# Reading a nanobody interface on an HdeA/HdeB family protein

The surface this nanobody covers is mostly helical, with hydrophobic side chains set among acidic ones and a glutamate-rich loop along one edge. It belongs to an HdeA/HdeB family protein from Pontixanthobacter, and the sequence shown may be just one domain. All structures and binding outcomes here are computational estimates, and none has been measured.

Target: MLNTFKYLPLVVAAAFAVPAAAQSDEEIYEGGVNCGALHSYISGALQDADEQAAGQAFESATRFFMLALVRNEETAENDMQKIVDSLIERIEGMESDTEIEEFIAAGIKRCEAFRESVAEEYDAIEFEDEAQEEPQAEE

Starting nanobody: EVQLVESGGGLVQTGDSLRLSCAASGSISSLSPMAWFRQAPGKQRELVARVIGSGFTYYADFAKVRFTISRDTAKQTVYLQMSSLRPEDTAVYYCAVYSGRRTYWGQGTQVTVSS

Residues are numbered sequentially along each chain, without an antibody numbering scheme. Each step applies its mutations to the running best, initially the starting nanobody, and is compared with it.

## Step 1: p.Arg50Ile + p.Ser54Tyr

This pair of CDR2 mutations ranks worse, and the model cannot place the variant with confidence. Before the change, binder Arg50 rests against target Phe58 and Phe127, while binder Ser54 hydrogen-bonds to target Glu77 through both backbone and side chain. Isoleucine removes a positive charge facing an acidic surface, and tyrosine puts a bulky ring where a small hydroxyl fitted. Either could be responsible.

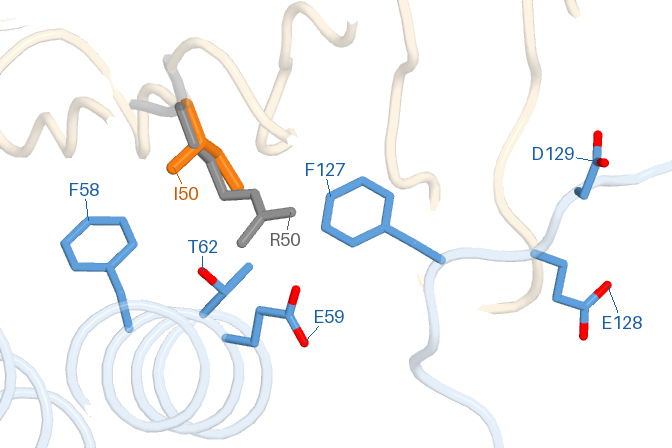
Close-up of p.Arg50Ile near target Phe58, Glu59 and Phe127, with the old side chain in gray, the new one in orange and target residues in blue. The close-ups each come from a single predicted structure, whose polar contacts are dashed; the description keeps to bonds found in a majority of the models.

## Step 2: p.Phe56Met

Computed binding goes down with p.Phe56Met, again without a reliable pose. The original CDR2 phenylalanine lies against Met80, Gln81 and Val84 on a target helix. Methionine is also hydrophobic, but its flexible chain may be a poor substitute for a broad, rigid ring.

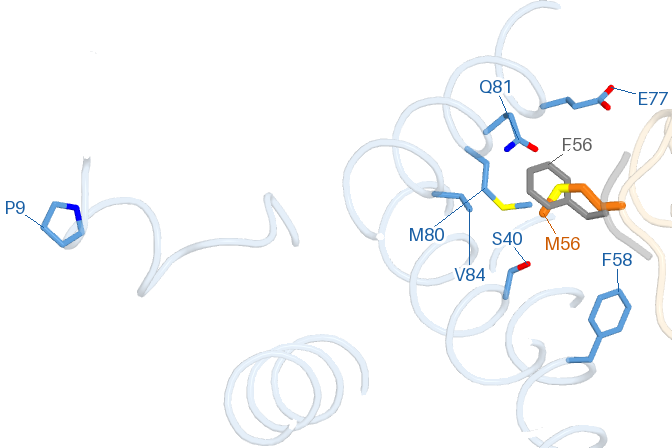
Position 56 with p.Phe56Met, beside target Met80, Gln81 and Val84.

## Step 3: p.Arg101Ser

The CDR3 mutation p.Arg101Ser comes out ahead in the prediction and becomes the running best. Arginine only grazes target Ala124 and Glu126, and serine does the same. Elsewhere, binder Phe56 picks up a contact with target Phe58. The local contacts do not explain the gain, though they suggest that the arginine was making little use of the nearby acid.

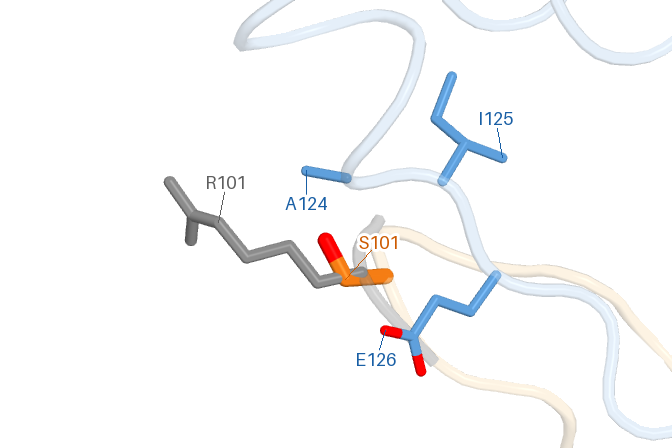
The p.Arg101Ser site with target Ala124, Ile125 and Glu126.

## Step 4: p.Ile52Leu + p.Tyr58Asn

Together, p.Ile52Leu and p.Tyr58Asn bring a large predicted loss and leave the binding pose uncertain. In the running best, CDR2's Ile52 nestles among target Phe58, Ala61, Thr62 and Phe65, and binder Tyr58 covers target Gln47, Ala54, Gly55 and Phe58. One mutation reshapes a hydrophobic contact and the other trades a ring for a short amide. This step cannot separate their effects.

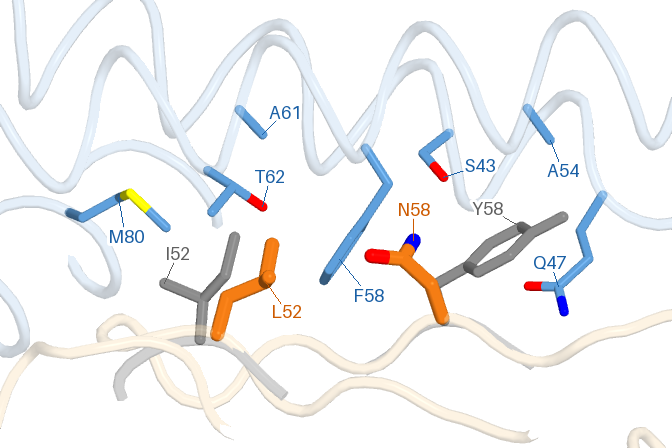
Both p.Ile52Leu and p.Tyr58Asn, overlaid on the earlier pose near target Gln47, Ala54, Phe58, Ala61 and Thr62.

## Step 5: p.Tyr98Asn + p.Ser99Leu

These neighboring CDR3 mutations rank far worse, with no dependable placement on the target. Binder Tyr98 had leaned on target Met66 and Phe127, while Ser99 only brushed Met66. Losing an aromatic ring between two hydrophobic partners is a plausible cause, but the larger leucine could also crowd the loop.

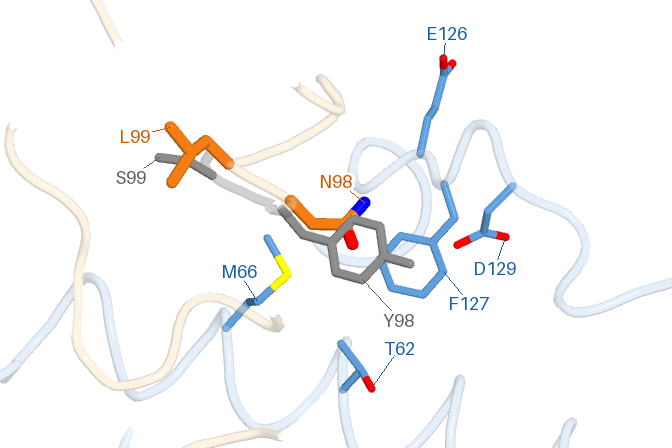
The p.Tyr98Asn + p.Ser99Leu variant on the earlier pose, with target Thr62, Met66 and Phe127.

## Step 6: p.Phe56Ile + p.Gly100Phe

Computed binding falls sharply for this combination, and no convincing pose emerges. Isoleucine replaces the binder ring that touches target Phe58, Met80, Gln81 and Val84. In CDR3, Gly100 sits at the fringe of target Met66, where phenylalanine adds bulk and restricts the backbone. Lost packing, a strained loop or both could account for the result.

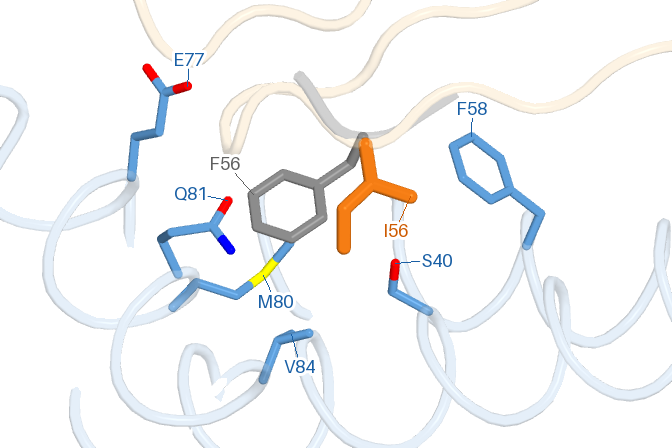
An overlay of p.Phe56Ile on the earlier pose, showing target Phe58, Met80, Gln81 and Val84.

## Step 7: p.Ile52Leu + p.Thr103Ala

Pairing p.Ile52Leu with p.Thr103Ala is predicted to be very damaging, and the variant's position is unresolved. Binder Thr103, in CDR3, has only glancing contact with target Glu126, Phe127 and Glu128 at this stage. Suspicion falls more on the well-packed binder Ile52, also changed in step 4, although neither pair isolates it.

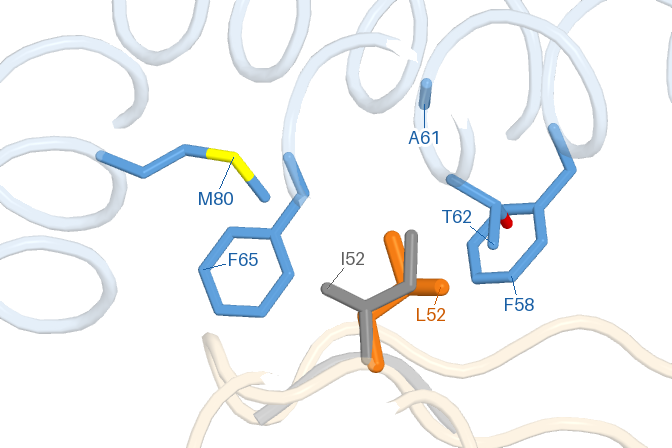
Target Phe58, Ala61, Thr62 and Phe65 around p.Ile52Leu, placed on the earlier pose.

## Step 8: p.Phe56Thr

On its own, p.Phe56Thr ranks far worse and yields no trustworthy pose. Threonine is short and partly polar, so it probably cannot span the target patch from Phe58 to Val84 as the ring does. Together with the methionine result, this suggests that binder position 56 needs both size and a suitable shape.

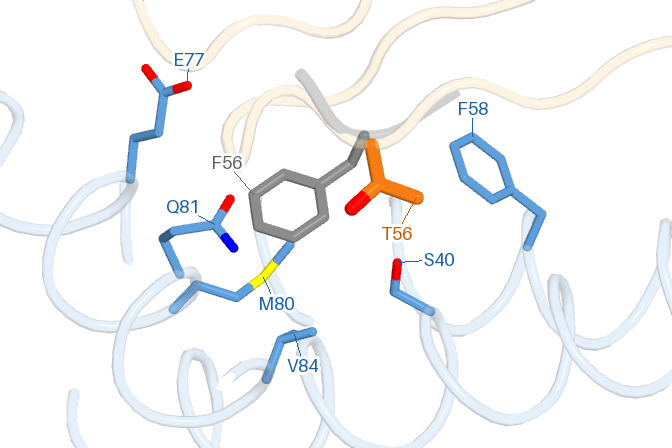
The p.Phe56Thr variant superimposed on the earlier pose, next to target Phe58, Met80 and Val84.

## Step 9: p.Gly53Asn + p.Ser101Asn

The two asparagines come out far behind, and the model does not settle on a pose. Binder Gly53 had skimmed target Phe65 and Glu77, and Ser101 had skimmed Ala124 and Glu126. Such light contacts do not explain the loss. One possibility is that CDR2 has no room for a side chain between Ile52 and Ser54.

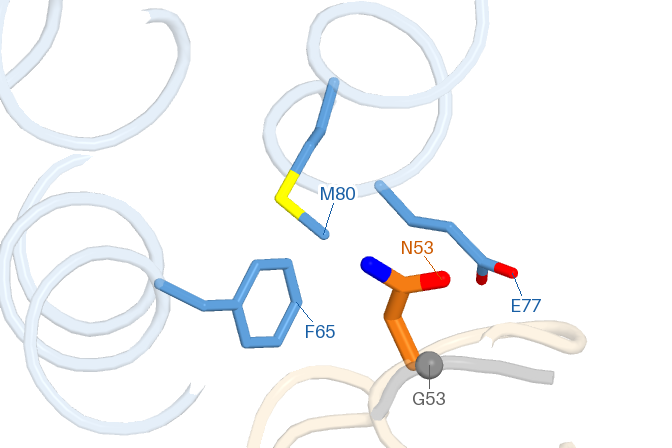
A view of p.Gly53Asn on the earlier pose, with target Phe65, Glu77 and Met80.

## Step 10: p.Ile52Leu

Alone, p.Ile52Leu produces a large predicted loss, with the pose again in doubt. Leucine has the same atoms as isoleucine but branches one carbon farther from the backbone. The hollow formed by target Phe58, Ala61, Thr62 and Phe65 appears sensitive to that difference. This mutation could be enough to explain steps 4 and 7, which leaves the effects of its partners there unknown.

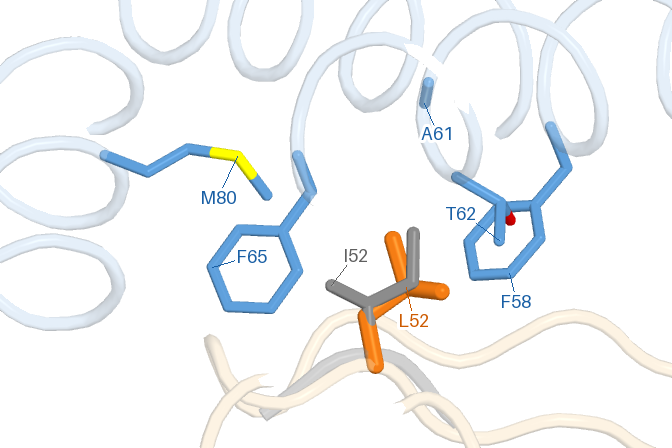
The single mutation p.Ile52Leu laid onto the earlier pose, among target Phe58, Ala61, Thr62 and Phe65.

## Step 11: p.Ser32Asn + p.Tyr58Asn

This pair ranks far better and joins p.Arg101Ser in the running best. In CDR1, Ser32 had grazed target Leu69, and Asn32 lightly touches Met66 as well. Binder Asn58 gives up the tyrosine's packing against target Ala54 and Gly55, keeps its contact with Phe58 and hydrogen-bonds to Gln47.

Binder Arg50 now forms a salt bridge with target Glu59 and a hydrogen bond to the backbone of target Gly55. Meanwhile, binder Ser29 loosens from target Leu69 and Glu73, and binder Phe56 leaves target Phe58. The smaller residue at binder position 58 may let Arg50 reach its polar partners, but the predicted gain belongs to the pair, since neither mutation is tested alone.

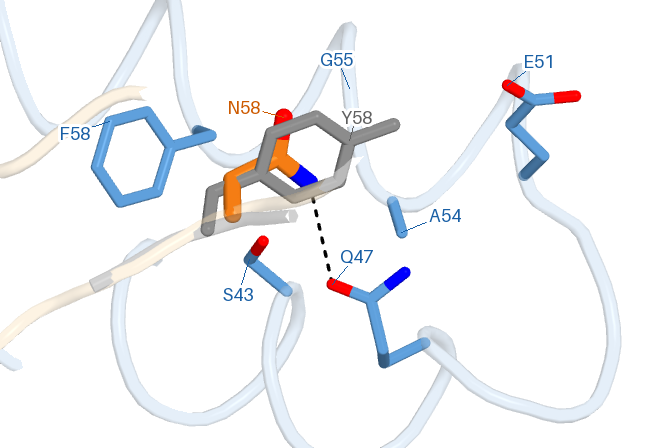
Binder p.Tyr58Asn beside target Gln47, Ala54, Gly55 and Phe58.

## Step 12: p.Thr103Ala

Computed binding drops with p.Thr103Ala. In the current running best, binder Thr103 sits against target Glu128 and hydrogen-bonds to its backbone. Alanine has no hydroxyl and only just reaches Glu126, so it probably loosens CDR3's hold on the target loop. Binder Leu31 also loses target Leu69, and binder Tyr94 loses target Pro135. New packing by binder Ser29 and Ser101 evidently does not compensate.

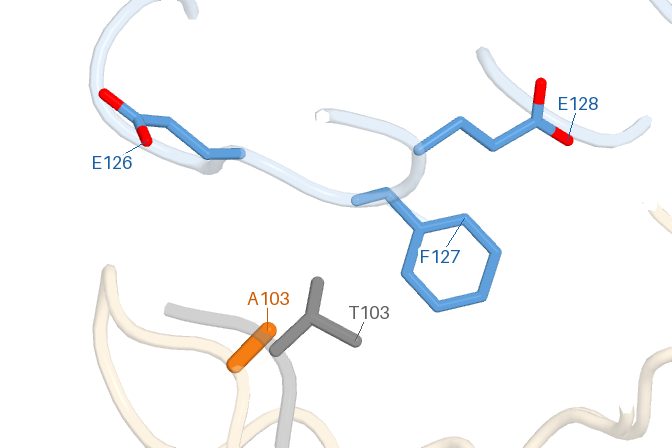
The p.Thr103Ala site alongside target Glu126, Phe127 and Glu128.

## Step 13: p.Ile52Leu + p.Thr103Ala

On the updated running best, this pair ranks far worse and cannot be placed reliably. It alters the side chain seated between target Phe58 and Phe65 and removes the threonine that bonds to target Glu128. Each mutation has already brought a predicted loss alone, and the changes from step 11 do not rescue the combination.

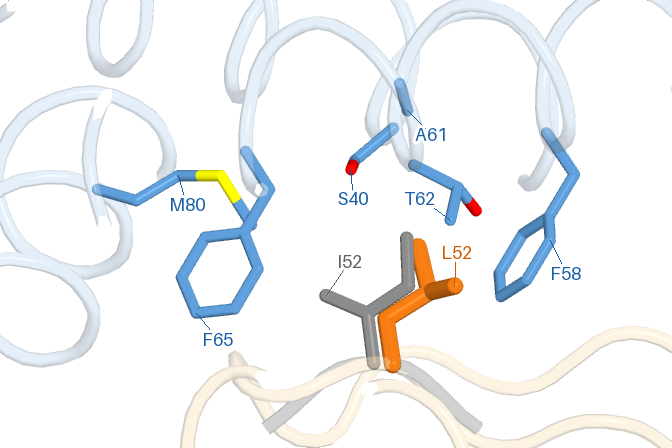
Here p.Ile52Leu is overlaid on the earlier pose, facing target Phe58, Ala61, Thr62 and Phe65.

## Step 14: p.Gly55Arg

The CDR2 mutation p.Gly55Arg is predicted to be tolerated, ranking about level with the running best, and is not carried forward. Glycine scarcely touched target Glu77, whereas arginine makes a salt bridge to it and lies against Gln81. Binder Lys64 gains a hydrogen bond to the backbone of target Gln47, while binder Tyr94 loses target Pro135. The new salt bridge may only repay the cost of ordering a long side chain and displacing water.

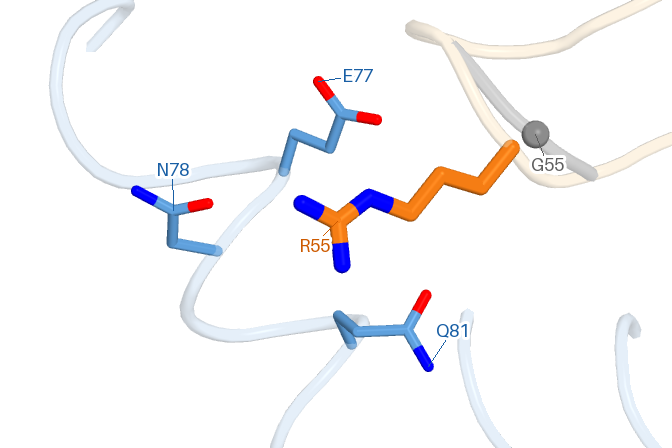
Binder p.Gly55Arg with target Glu77, Asn78 and Gln81.

## Step 15: p.Val51Tyr

A large predicted loss follows p.Val51Tyr. Both valine and tyrosine at this CDR2 position make only marginal contact with target Phe58, but the pose shifts. Binder Leu31 loses its packing on target Glu77, Ser54 loses a hydrogen bond to it, and Ile52 parts from target Phe65. Valine probably supports the loop's shape in a way the bulkier ring disturbs.

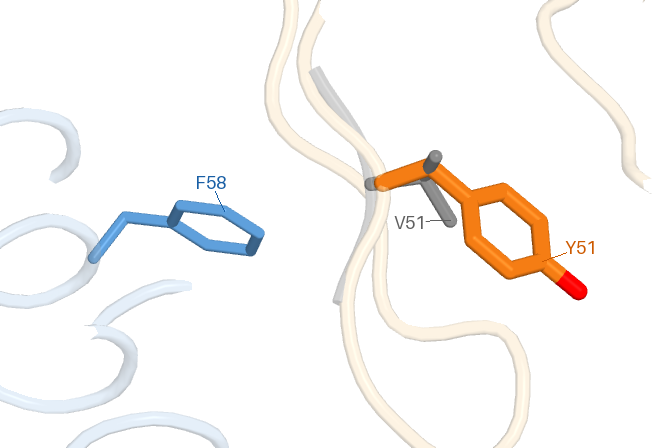
Close-up of p.Val51Tyr and target Phe58.

## Step 16: p.Ser29Arg + p.Arg50Phe

These mutations come out far behind in the prediction, without a credible pose. CDR1's Ser29 had been only loosely in touch with target Leu69 and Glu73. At binder position 50, phenylalanine might still pack against target Phe58, but it cannot supply arginine's bonds to target Glu59 and the Gly55 backbone. That is the likelier cause, though p.Ser29Arg may contribute.

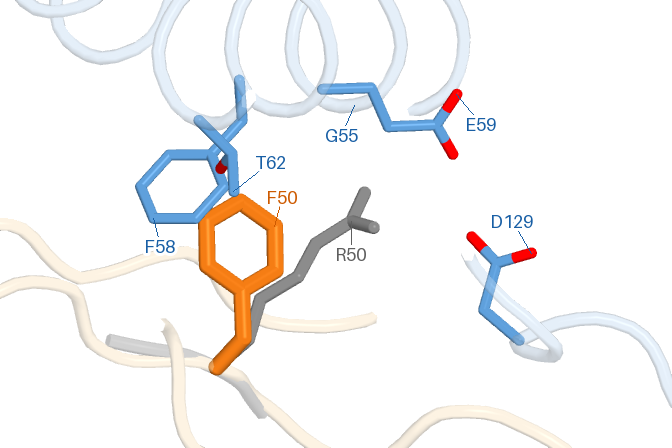
The p.Arg50Phe side chain on the earlier pose, near target Gly55, Phe58 and Glu59.

## Step 17: p.Ser99Thr + p.Thr103Ile

This CDR3 pair ranks worse, so the running best stands. Binder Thr99 just brushes target Met66, as serine did. Ile103 packs against target Phe127 and Glu128 but loses the hydrogen bond to the Glu128 backbone. Binder CDR1 gains contacts, while Pro33 leaves target Met66 and Ile52 leaves target Ala61 and Thr62. The pair is not separated, but alanine and isoleucine both lack threonine's hydroxyl, which suggests that it matters at position 103.

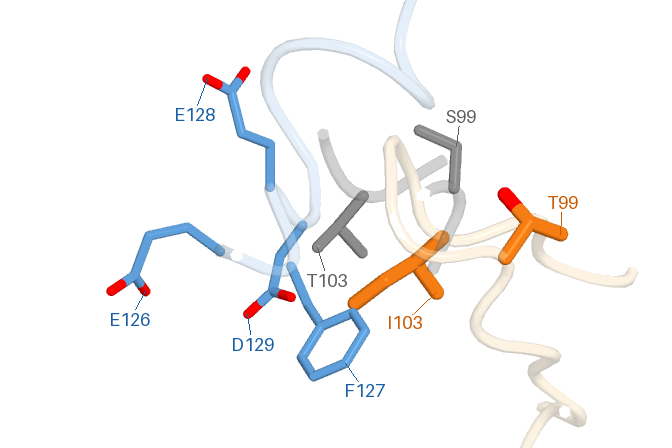
The p.Ser99Thr + p.Thr103Ile variant beside target Glu126, Phe127 and Glu128.

## The overall best design

The design from step 11, carrying p.Ser32Asn + p.Tyr58Asn + p.Arg101Ser, ranks far better than the starting nanobody and has a confidently predicted interface.

Final nanobody: EVQLVESGGGLVQTGDSLRLSCAASGSISSLNPMAWFRQAPGKQRELVARVIGSGFTNYADFAKVRFTISRDTAKQTVYLQMSSLRPEDTAVYYCAVYSGSRTYWGQGTQVTVSS

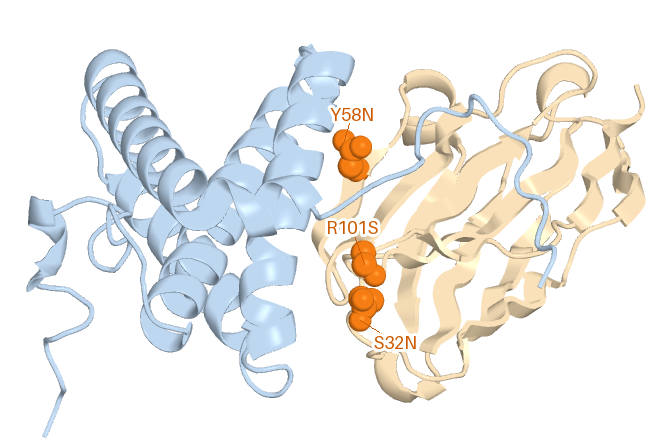
The whole final complex, with the target in pale blue, the binder in pale orange and the side chains that differ from the start as orange spheres.

## What this target wants from a binder

The predictions favor closely fitted hydrophobic side chains against the target's helices: isoleucine at binder position 52, between target Phe58 and Phe65, and phenylalanine at 56, over Met80, Gln81 and Val84. Binder Leu31, Pro33 and Tyr98 extend the packing to target Leu69, Met66 and Phe127, respectively.

Around that center, they favor well-placed polar groups. Binder Arg50 pairs with target Glu59, Ser54 with Glu77, Asn58 with Gln47 and Lys64 with Asp48. Along the target's loop, binder Gly100 bonds backbone to backbone with Glu126, and Thr103 bonds to the backbone of Glu128. Serine is preferred to arginine at binder position 101, and asparagines at 32 and 58 are favored as a pair. Support for Arg50, Ser54, Tyr98 and Gly100 comes only from contacts and combined mutations.

The predictions argue against leucine at binder position 52, methionine or threonine at 56, a bulky ring at 51 and losing the hydroxyl at 103. Even on this acidic target, extra positive charge is not enough by itself: arginine at 55 makes a modelled salt bridge and leaves computed binding about where it was.